# Nanobody design against a DPANN tyrosine phosphatase domain protein

Target, a tyrosine-specific protein phosphatase domain-containing protein from the DPANN group: MDLEILSLLEACEYRPKNRTYALRIASPKHLYESPVFDLVNSPLYTIVTYAFEDENPPRLYHSLTESLAKQILTDFKDRGLDQDTLLVHCSRGQNRSPAVGMALNDIFGLGYDRKVLKQKFPEANWHVYRRLLEVSKAI

Starting nanobody, numbered sequentially along the chain: DVQLQASGGGSVQAGGSLRLSCVASQNIPSNSAMGWYRQVPGSQRERVALINPRFTLIAGSVEGRFTISRDNAKNSIYLQMNNLKPEDSAVYYCRAYEGGGYWGQGTQVTVSS

Structure prediction before any mutation:
């Protein structure tokens, strides 16, 4: 499975070559107050959108909750694993989307080297990563 | 590039058993998932089973009848198919997730009434 960990601007320019699961991470504020830029219109996309903040340590109302983490994992298990590409993006592509991409890689065995990913994304949100791994035991 | 060779398909009566094998041409890291998919004409491929070190996934339609296993020393996965039904008739493909992902060429399974 190809793994694309992108910023918002990179994701909006991306043109899928194969069946692509696009996991979009928005800020809750931008979801209601600012338009989210659309991805390229393509029949190859399966698009899912989640809203949580890039907070460390997490807060109850804005950070990744246990419930939302379970939904992300369940949706990927049921709809994402059968695709050819996983695209994950947030705003900057440095904190939330790398954490989610690395967690899905490690949980579902996408085959990317954890050390290489950590070197590429040293600012990945550790609380997001840990939350997904903790919840993965229940799915 | 990795090549996946699926084998063990064939024709069998309902209630029978088959064992599919998939051999990778290169070592697939044990932390990388491998799986079995099936496809009937006019439908998309559906996941039958997936295996990695953390867990095994089995499709609900085949739960209790199909078992996936992996032999890392042989670069192989297997699908044991018991109590076969006509609706199990399909081309069965193996998949490796490592890198961009790889698909086998498939093996036909035909279950007659």
């Amino acid at each position: 499975m190809d793994l694309e960990i992108l910023s918002l601007l990179e994701a909006c320019e991306y043109r899928p070559k194969n069946r692509t699961y696009a996991l979009r991470i928005a800020s809750p504020k931008h979801l209601y107050e600012s338009p989210v830029f659309d991805l390229v219109n393509s029949p190859l996309y399966t698009i899912v959108t989640y809203a949580f903040e890039d907070e460390n340590p997490p807060r109850l109302y804005h950070s990744l909750t246990e419930s939302l983490a379970k939904q992300i994992l369940t949706d990927f298990k049921d709809r994402g694993l059968d695709q050819d590409t996983l695209l994950v993006h947030c705003s900057r592509g440095q904190n939330r989307s790398p954490a989610v991409g690395m967690a899905l890689n490690d949980i579902f065995g996408l085959g990317y080297d954890r050390k290489v990913l950590k070197q590429k994304f040293p600012e990945a949100n550790w609380h997001v990563y840990r939350r997904l791994l903790e919840v993965s035991k229940a799915i | 590039d990795v090549q996946l060779q699926a084998s063990g398909g064939g024709s069998v009566q309902a209630g029978g058993s088959l064992r599919l094998s998939c051999v990778a041409s290169q070592n697939i890291p044990s932390n990388s998932a491998m799986g079995w998919y099936r496809q009937v004409p006019g439908s998309q491929r559906e996941r039958v089973a997936l295996i990695n070190p953390r867990f095994t996934l089995i499709a609900g339609s085949v739960e209790g009848r199909f078992t996936i296993s992996r032999d890392n020393a042989k670069n192989s996965i297997y699908l044991q198919m018991n109590n076969l039904k006509p609706e199990d008739s399909a081309v069965y493909y193996c998949r490796a997730y490592e890198g961009g992902g790889y698909w086998g060429q498939g093996t036909q399974v035909t279950v007659s009434s």

All structures and binding outcomes here come from a prediction model, and none is measured.

## 1. G99Y

Problem: With the starting nanobody as the reference, what does G99Y in CDR3 do?

Solution: Computed binding goes down. The G99 backbone hydrogen-bonds to target M1 and Y112. Tyrosine gives up those bonds for a backbone bond to target L110 and packing against Y112, apparently a poor trade.

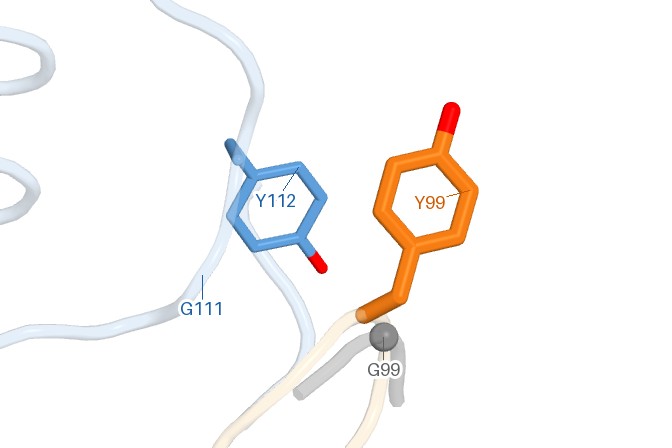
G99Y near target G111 and Y112, with the old side chain gray, the new one orange and target residues blue. These views use one predicted model apiece and draw its polar contacts as dashes; a bond that most other predictions lack is treated as absent in the text.

## 2. A33G and R95V

Problem: How does A33G in CDR1 fare together with R95V in CDR3?

Solution: The design is a far poorer predicted binder, with no reliable placement on the target. In the reference, A33 rests against target G109 and bonds to its backbone, while R95 hydrogen-bonds to the backbone of target L81 and Q83. Glycine lacks the methyl group and valine lacks side-chain donors, so either could be responsible.

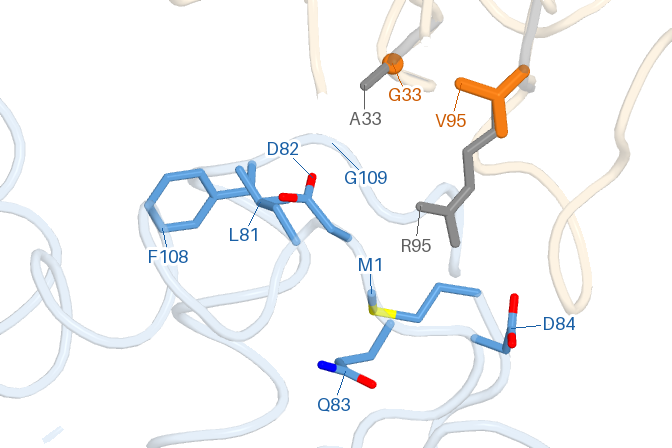
R95V and A33G overlaid on the reference pose, near target L81, Q83 and G109.

## 3. G99I and G100Y

Problem: What happens with G99I and G100Y, both in CDR3?

Solution: Computed binding falls sharply, and the model cannot settle on a pose. Both reference glycines make backbone hydrogen bonds with target M1. Bulky replacements may crowd this close approach, though their effects cannot be separated.

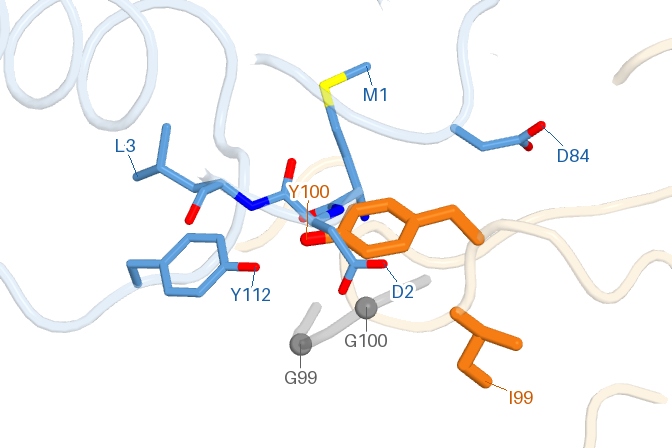
G100Y and G99I overlaid on the reference pose, near target M1, D2 and Y112.

## 4. Y97R

Problem: How does Y97R in CDR3 affect predicted binding?

Solution: It is predicted to be severely damaging, leaving the binding position uncertain. Y97 lies against target M1, L81 and L110 and hydrogen-bonds to the M1 and L81 backbones. A flexible, charged arginine probably suits this hydrophobic patch poorly.

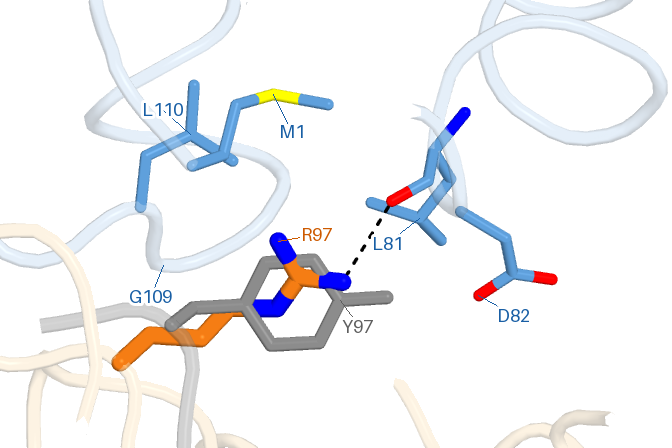
Y97R near target M1, L81 and L110.

## 5. R54L

Problem: What follows from R54L in CDR2?

Solution: Computed binding drops steeply. Leucine preserves arginine's packing against target I107 but cannot replace its hydrogen bond to the backbone of target D106. That polar link to the helix appears to matter greatly.

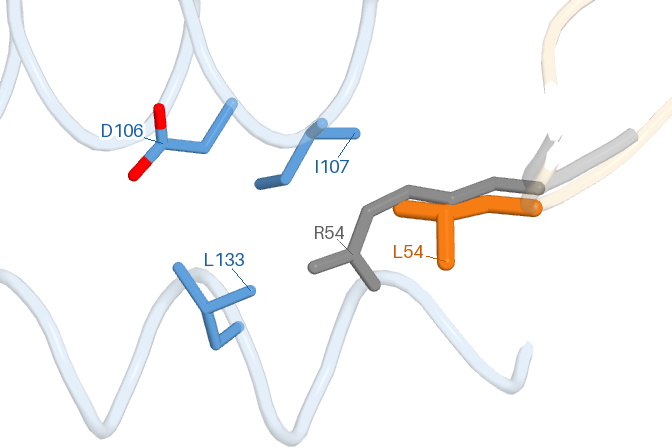
R54L near target D106 and I107.

## 6. Y97F

Problem: How does Y97F, which removes a hydroxyl from CDR3, compare with the reference?

Solution: It is a poorer predicted binder. Phenylalanine retains the packing against target M1, L81 and L110 and the backbone bond to M1. Only the hydrogen bond to the L81 backbone disappears, suggesting that the hydroxyl contributes alongside the ring.

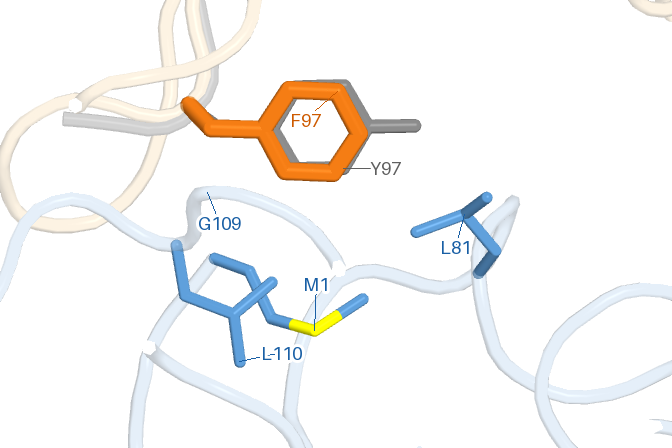
Y97F near target M1, L81 and L110.

## 7. E98L

Problem: What is the effect of E98L in CDR3?

Solution: Computed binding goes up, and this design becomes the reference. Either residue only grazes target L110 and G111, but the surroundings shift. Binder G99 gains backbone bonds to both, and binder R95 gains one to the target D82 backbone. Meanwhile, binder Y37 and R47 lose contact with target L81, and binder Y97 loses its backbone bond to target M1. Removing the negative charge may let the loop settle differently.

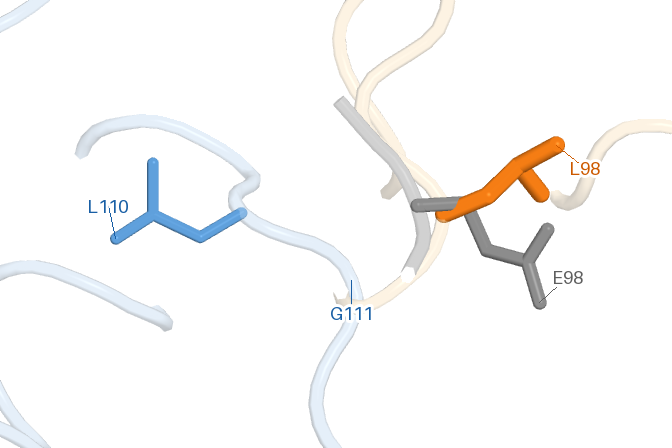
E98L near target L110 and G111.

## 8. G100N

Problem: What does G100N in CDR3 do to the E98L reference?

Solution: It yields a much poorer predicted binder. Asparagine keeps the backbone bond to target M1, and binder G99 gains one there. However, binder R95 loses its bonds to target D82 and Q83, and binder Y97 stops packing against M1. The loop may depend on glycine's small size or backbone freedom.

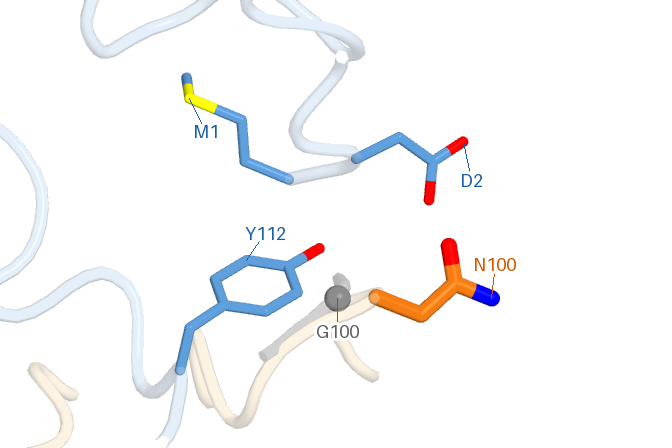
G100N near target M1, D2 and Y112.

## 9. S32N and L98Q

Problem: What comes of pairing S32N in CDR1 with L98Q in CDR3?

Solution: The pair is predicted to be tolerated, with little change, and the reference stays. Both positions remain peripheral, 32 near target G109 and G111, and 98 near target L110 and G111. Binder A33 loses its packing against G109. Since glutamine is also uncharged, the earlier gain may owe more to losing glutamate than to adding leucine.

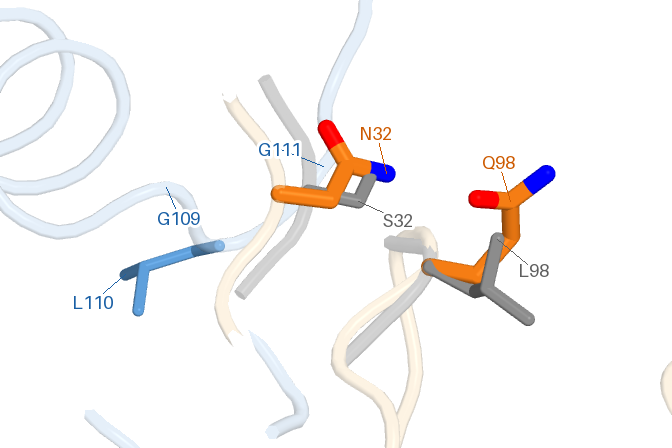
S32N and L98Q near target G109, L110 and G111.

## 10. N31A

Problem: How does the design respond to N31A in CDR1?

Solution: Computed binding is essentially unchanged, so the mutation is not kept. Asparagine and alanine both just brush target G109, suggesting that this side chain contributes little. Binder G99 loses its backbone bond to target G111 without evident cost.

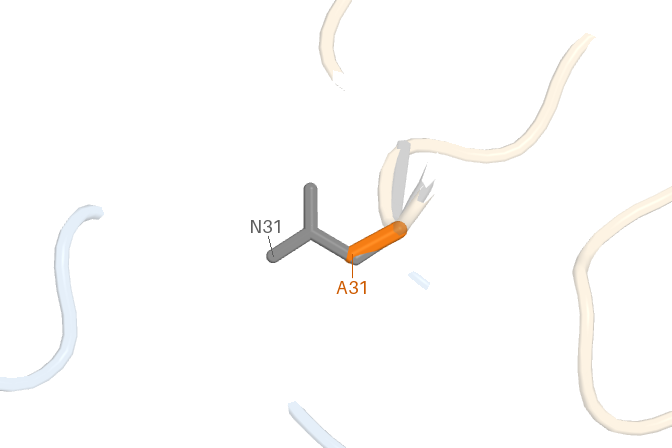
N31A, with no target residue close enough to be drawn.

## 11. Y97M and G99Q

Problem: Where do Y97M and G99Q, both in CDR3, take predicted binding?

Solution: Computed binding goes down. Methionine keeps tyrosine's contact with target L110 but loses the packing against target M1 and L81 and the bond to L81. Glutamine exchanges glycine's backbone bonds to target L110, G111 and Y112 for packing against Y112. Binder R95 also loses its bond to target D82. Earlier designs make Y97M a suspect, but neither mutation is isolated.

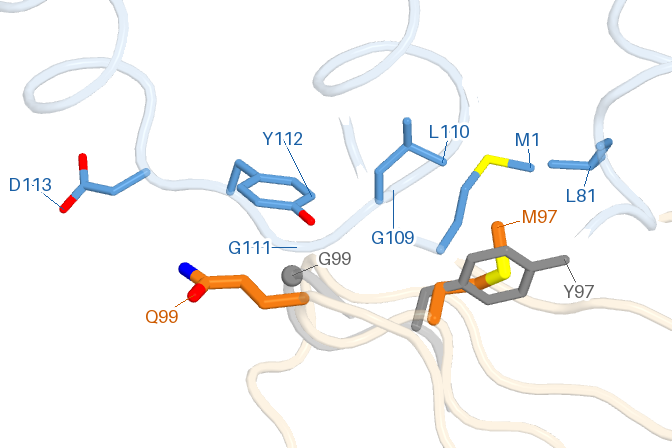
Y97M and G99Q near target M1, L81, L110 and Y112.

## 12. L50M and G100V

Problem: How do L50M in CDR2 and G100V in CDR3 perform together?

Solution: They are predicted to be strongly damaging. Methionine packs against target L81 as leucine does. Valine loses glycine's backbone bond to target M1 and only skims target D2 and Y112. Binder R95 loses its bonds to target D82 and Q83, and binder R47 shifts its packing from D82 to L81. The resemblance to G100N points toward valine, without clearing L50M.

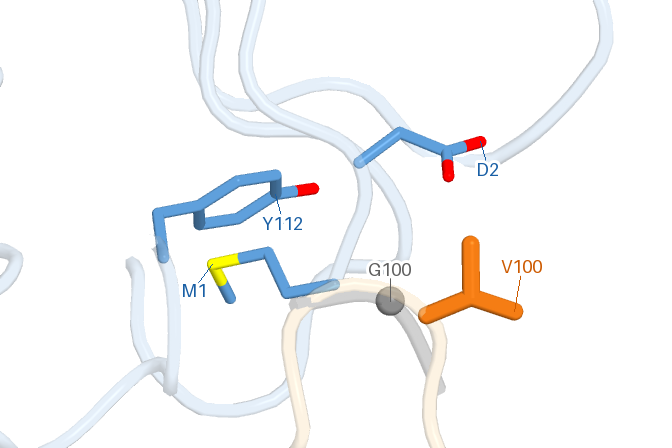
G100V near target M1, D2 and Y112.

## 13. N52F and G101M

Problem: What results from N52F in CDR2 with G101M in CDR3?

Solution: This is a poorer predicted binder. N52 hydrogen-bonds to the backbone of target I107 and F108, whereas phenylalanine only packs against target L81 and F108. G101 is at the fringe of target M1, and methionine reaches target D84. Binder R54, R95 and G99 also lose contacts. The added packing may not repay the lost hydrogen bonds, though either mutation could contribute.

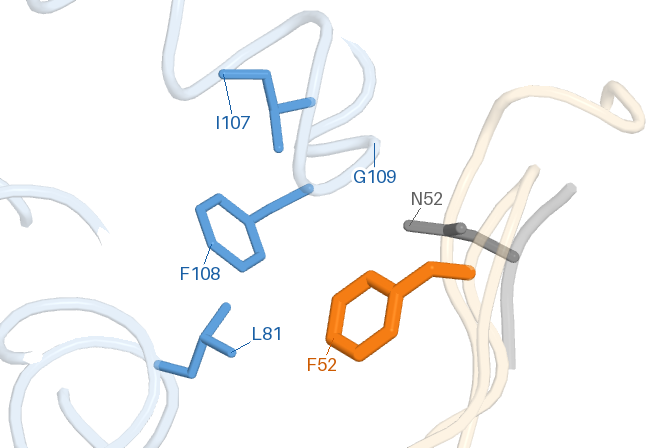
N52F near target L81, I107 and F108.

## 14. F55M and G99K

Problem: What happens when F55M in CDR2 accompanies G99K in CDR3?

Solution: The design is a better predicted binder and becomes the reference. Methionine preserves phenylalanine's packing against target I107 and F108. Lysine packs against target Y112, giving up glycine's backbone bonds to target L110, G111 and Y112. Binder L98 now bonds to the target M1 backbone, and binder G100 switches from M1 to target D2. Binder R95 loses target D82, and binder Y97 loses M1.

Tyrosine and glutamine at 99 also meet Y112 in poorer designs, so that contact alone does not explain the gain, and neither mutation can take sole credit.

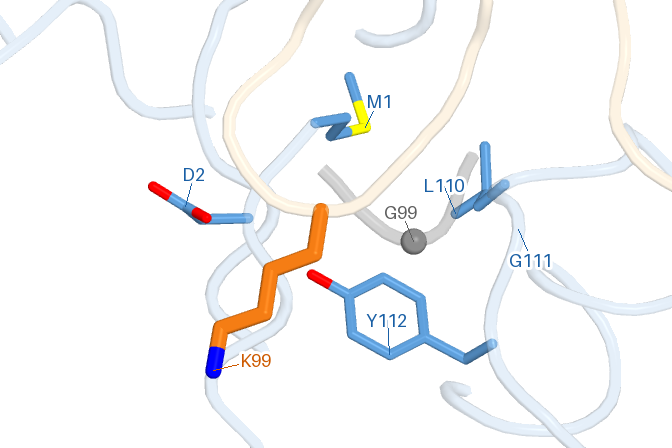
G99K near target M1, D2 and Y112.

## 15. N31T and A33S

Problem: How do N31T and A33S in CDR1 compare with this reference?

Solution: They are predicted to be advantageous, and both are carried forward. Threonine, like asparagine, hardly meets target G109. Serine keeps alanine's packing and backbone bond with G109 and adds hydrogen bonds to the backbone of target F108 and G109. Its small hydroxyl group is the likelier cause, although it is not tested alone.

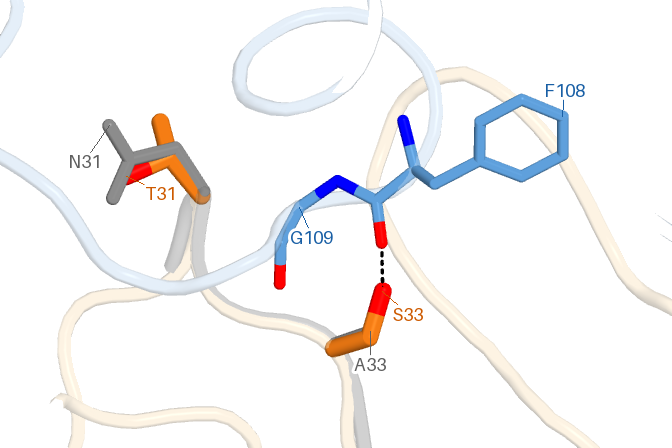
A33S and N31T near target F108 and G109.

## 16. G100L

Problem: What does G100L in CDR3 do in this setting?

Solution: Computed binding declines, and the reference stands. Leucine loses glycine's backbone bond to target D2, keeping only a glancing contact. Binder S33 loses its side-chain bond to target G109, and binder R95 its bond to target L81. Again, a side chain here seems to unsettle the wider interface.

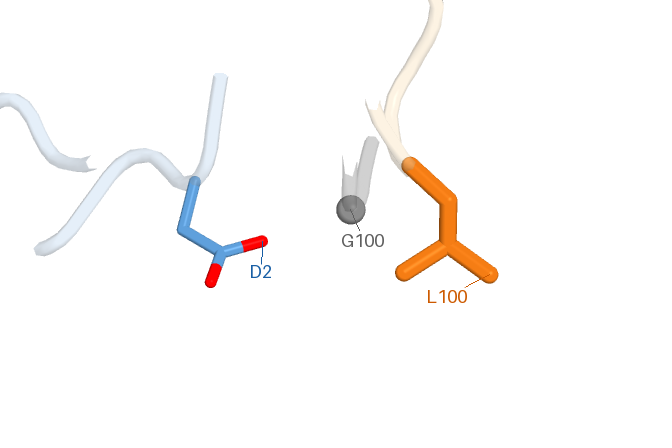
G100L near target D2.

## The final design

The best design is number 15, carrying N31T, A33S, F55M, E98L and G99K: DVQLQASGGGSVQAGGSLRLSCVASQNIPSTSSMGWYRQVPGSQRERVALINPRMTLIAGSVEGRFTISRDNAKNSIYLQMNNLKPEDSAVYYCRAYLKGGYWGQGTQVTVSS

It is a far better predicted binder than the start, with a confidently modelled interface.

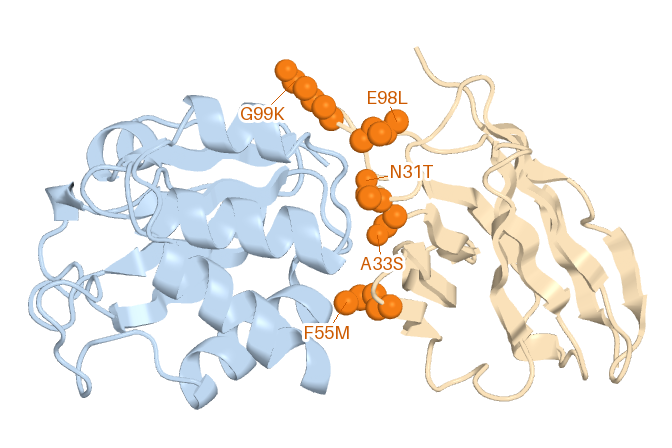
The whole final complex, with the target pale blue, the binder pale orange and side chains that differ from the start as orange spheres.

## What the predictions favor

The predictions favor side chains that hydrogen-bond to the target's backbone. Binder R54 reaches target D106, N52 reaches I107 and F108, S33 reaches F108 and G109, and R95 reaches L81 and Q83. Binder Y97 supplies both a hydroxyl for target L81 and a ring for L81 and L110. Evidence is most direct for R54 and Y97, which are mutated alone.

Hydrophobic binder residues 50 and 55 cover target L81, I107 and F108. Framework Y37 and R47 engage target D82, the latter through a salt bridge, though neither is varied.

In CDR3, the predictions favor an uncharged residue at 98 and glycine at 100, and accept lysine at 99 alongside M55. Binder positions 31 and 32 appear permissive. They disfavor replacing Y97, adding a side chain at 100, and trading hydrogen bonds to the target's backbone for hydrophobic packing alone.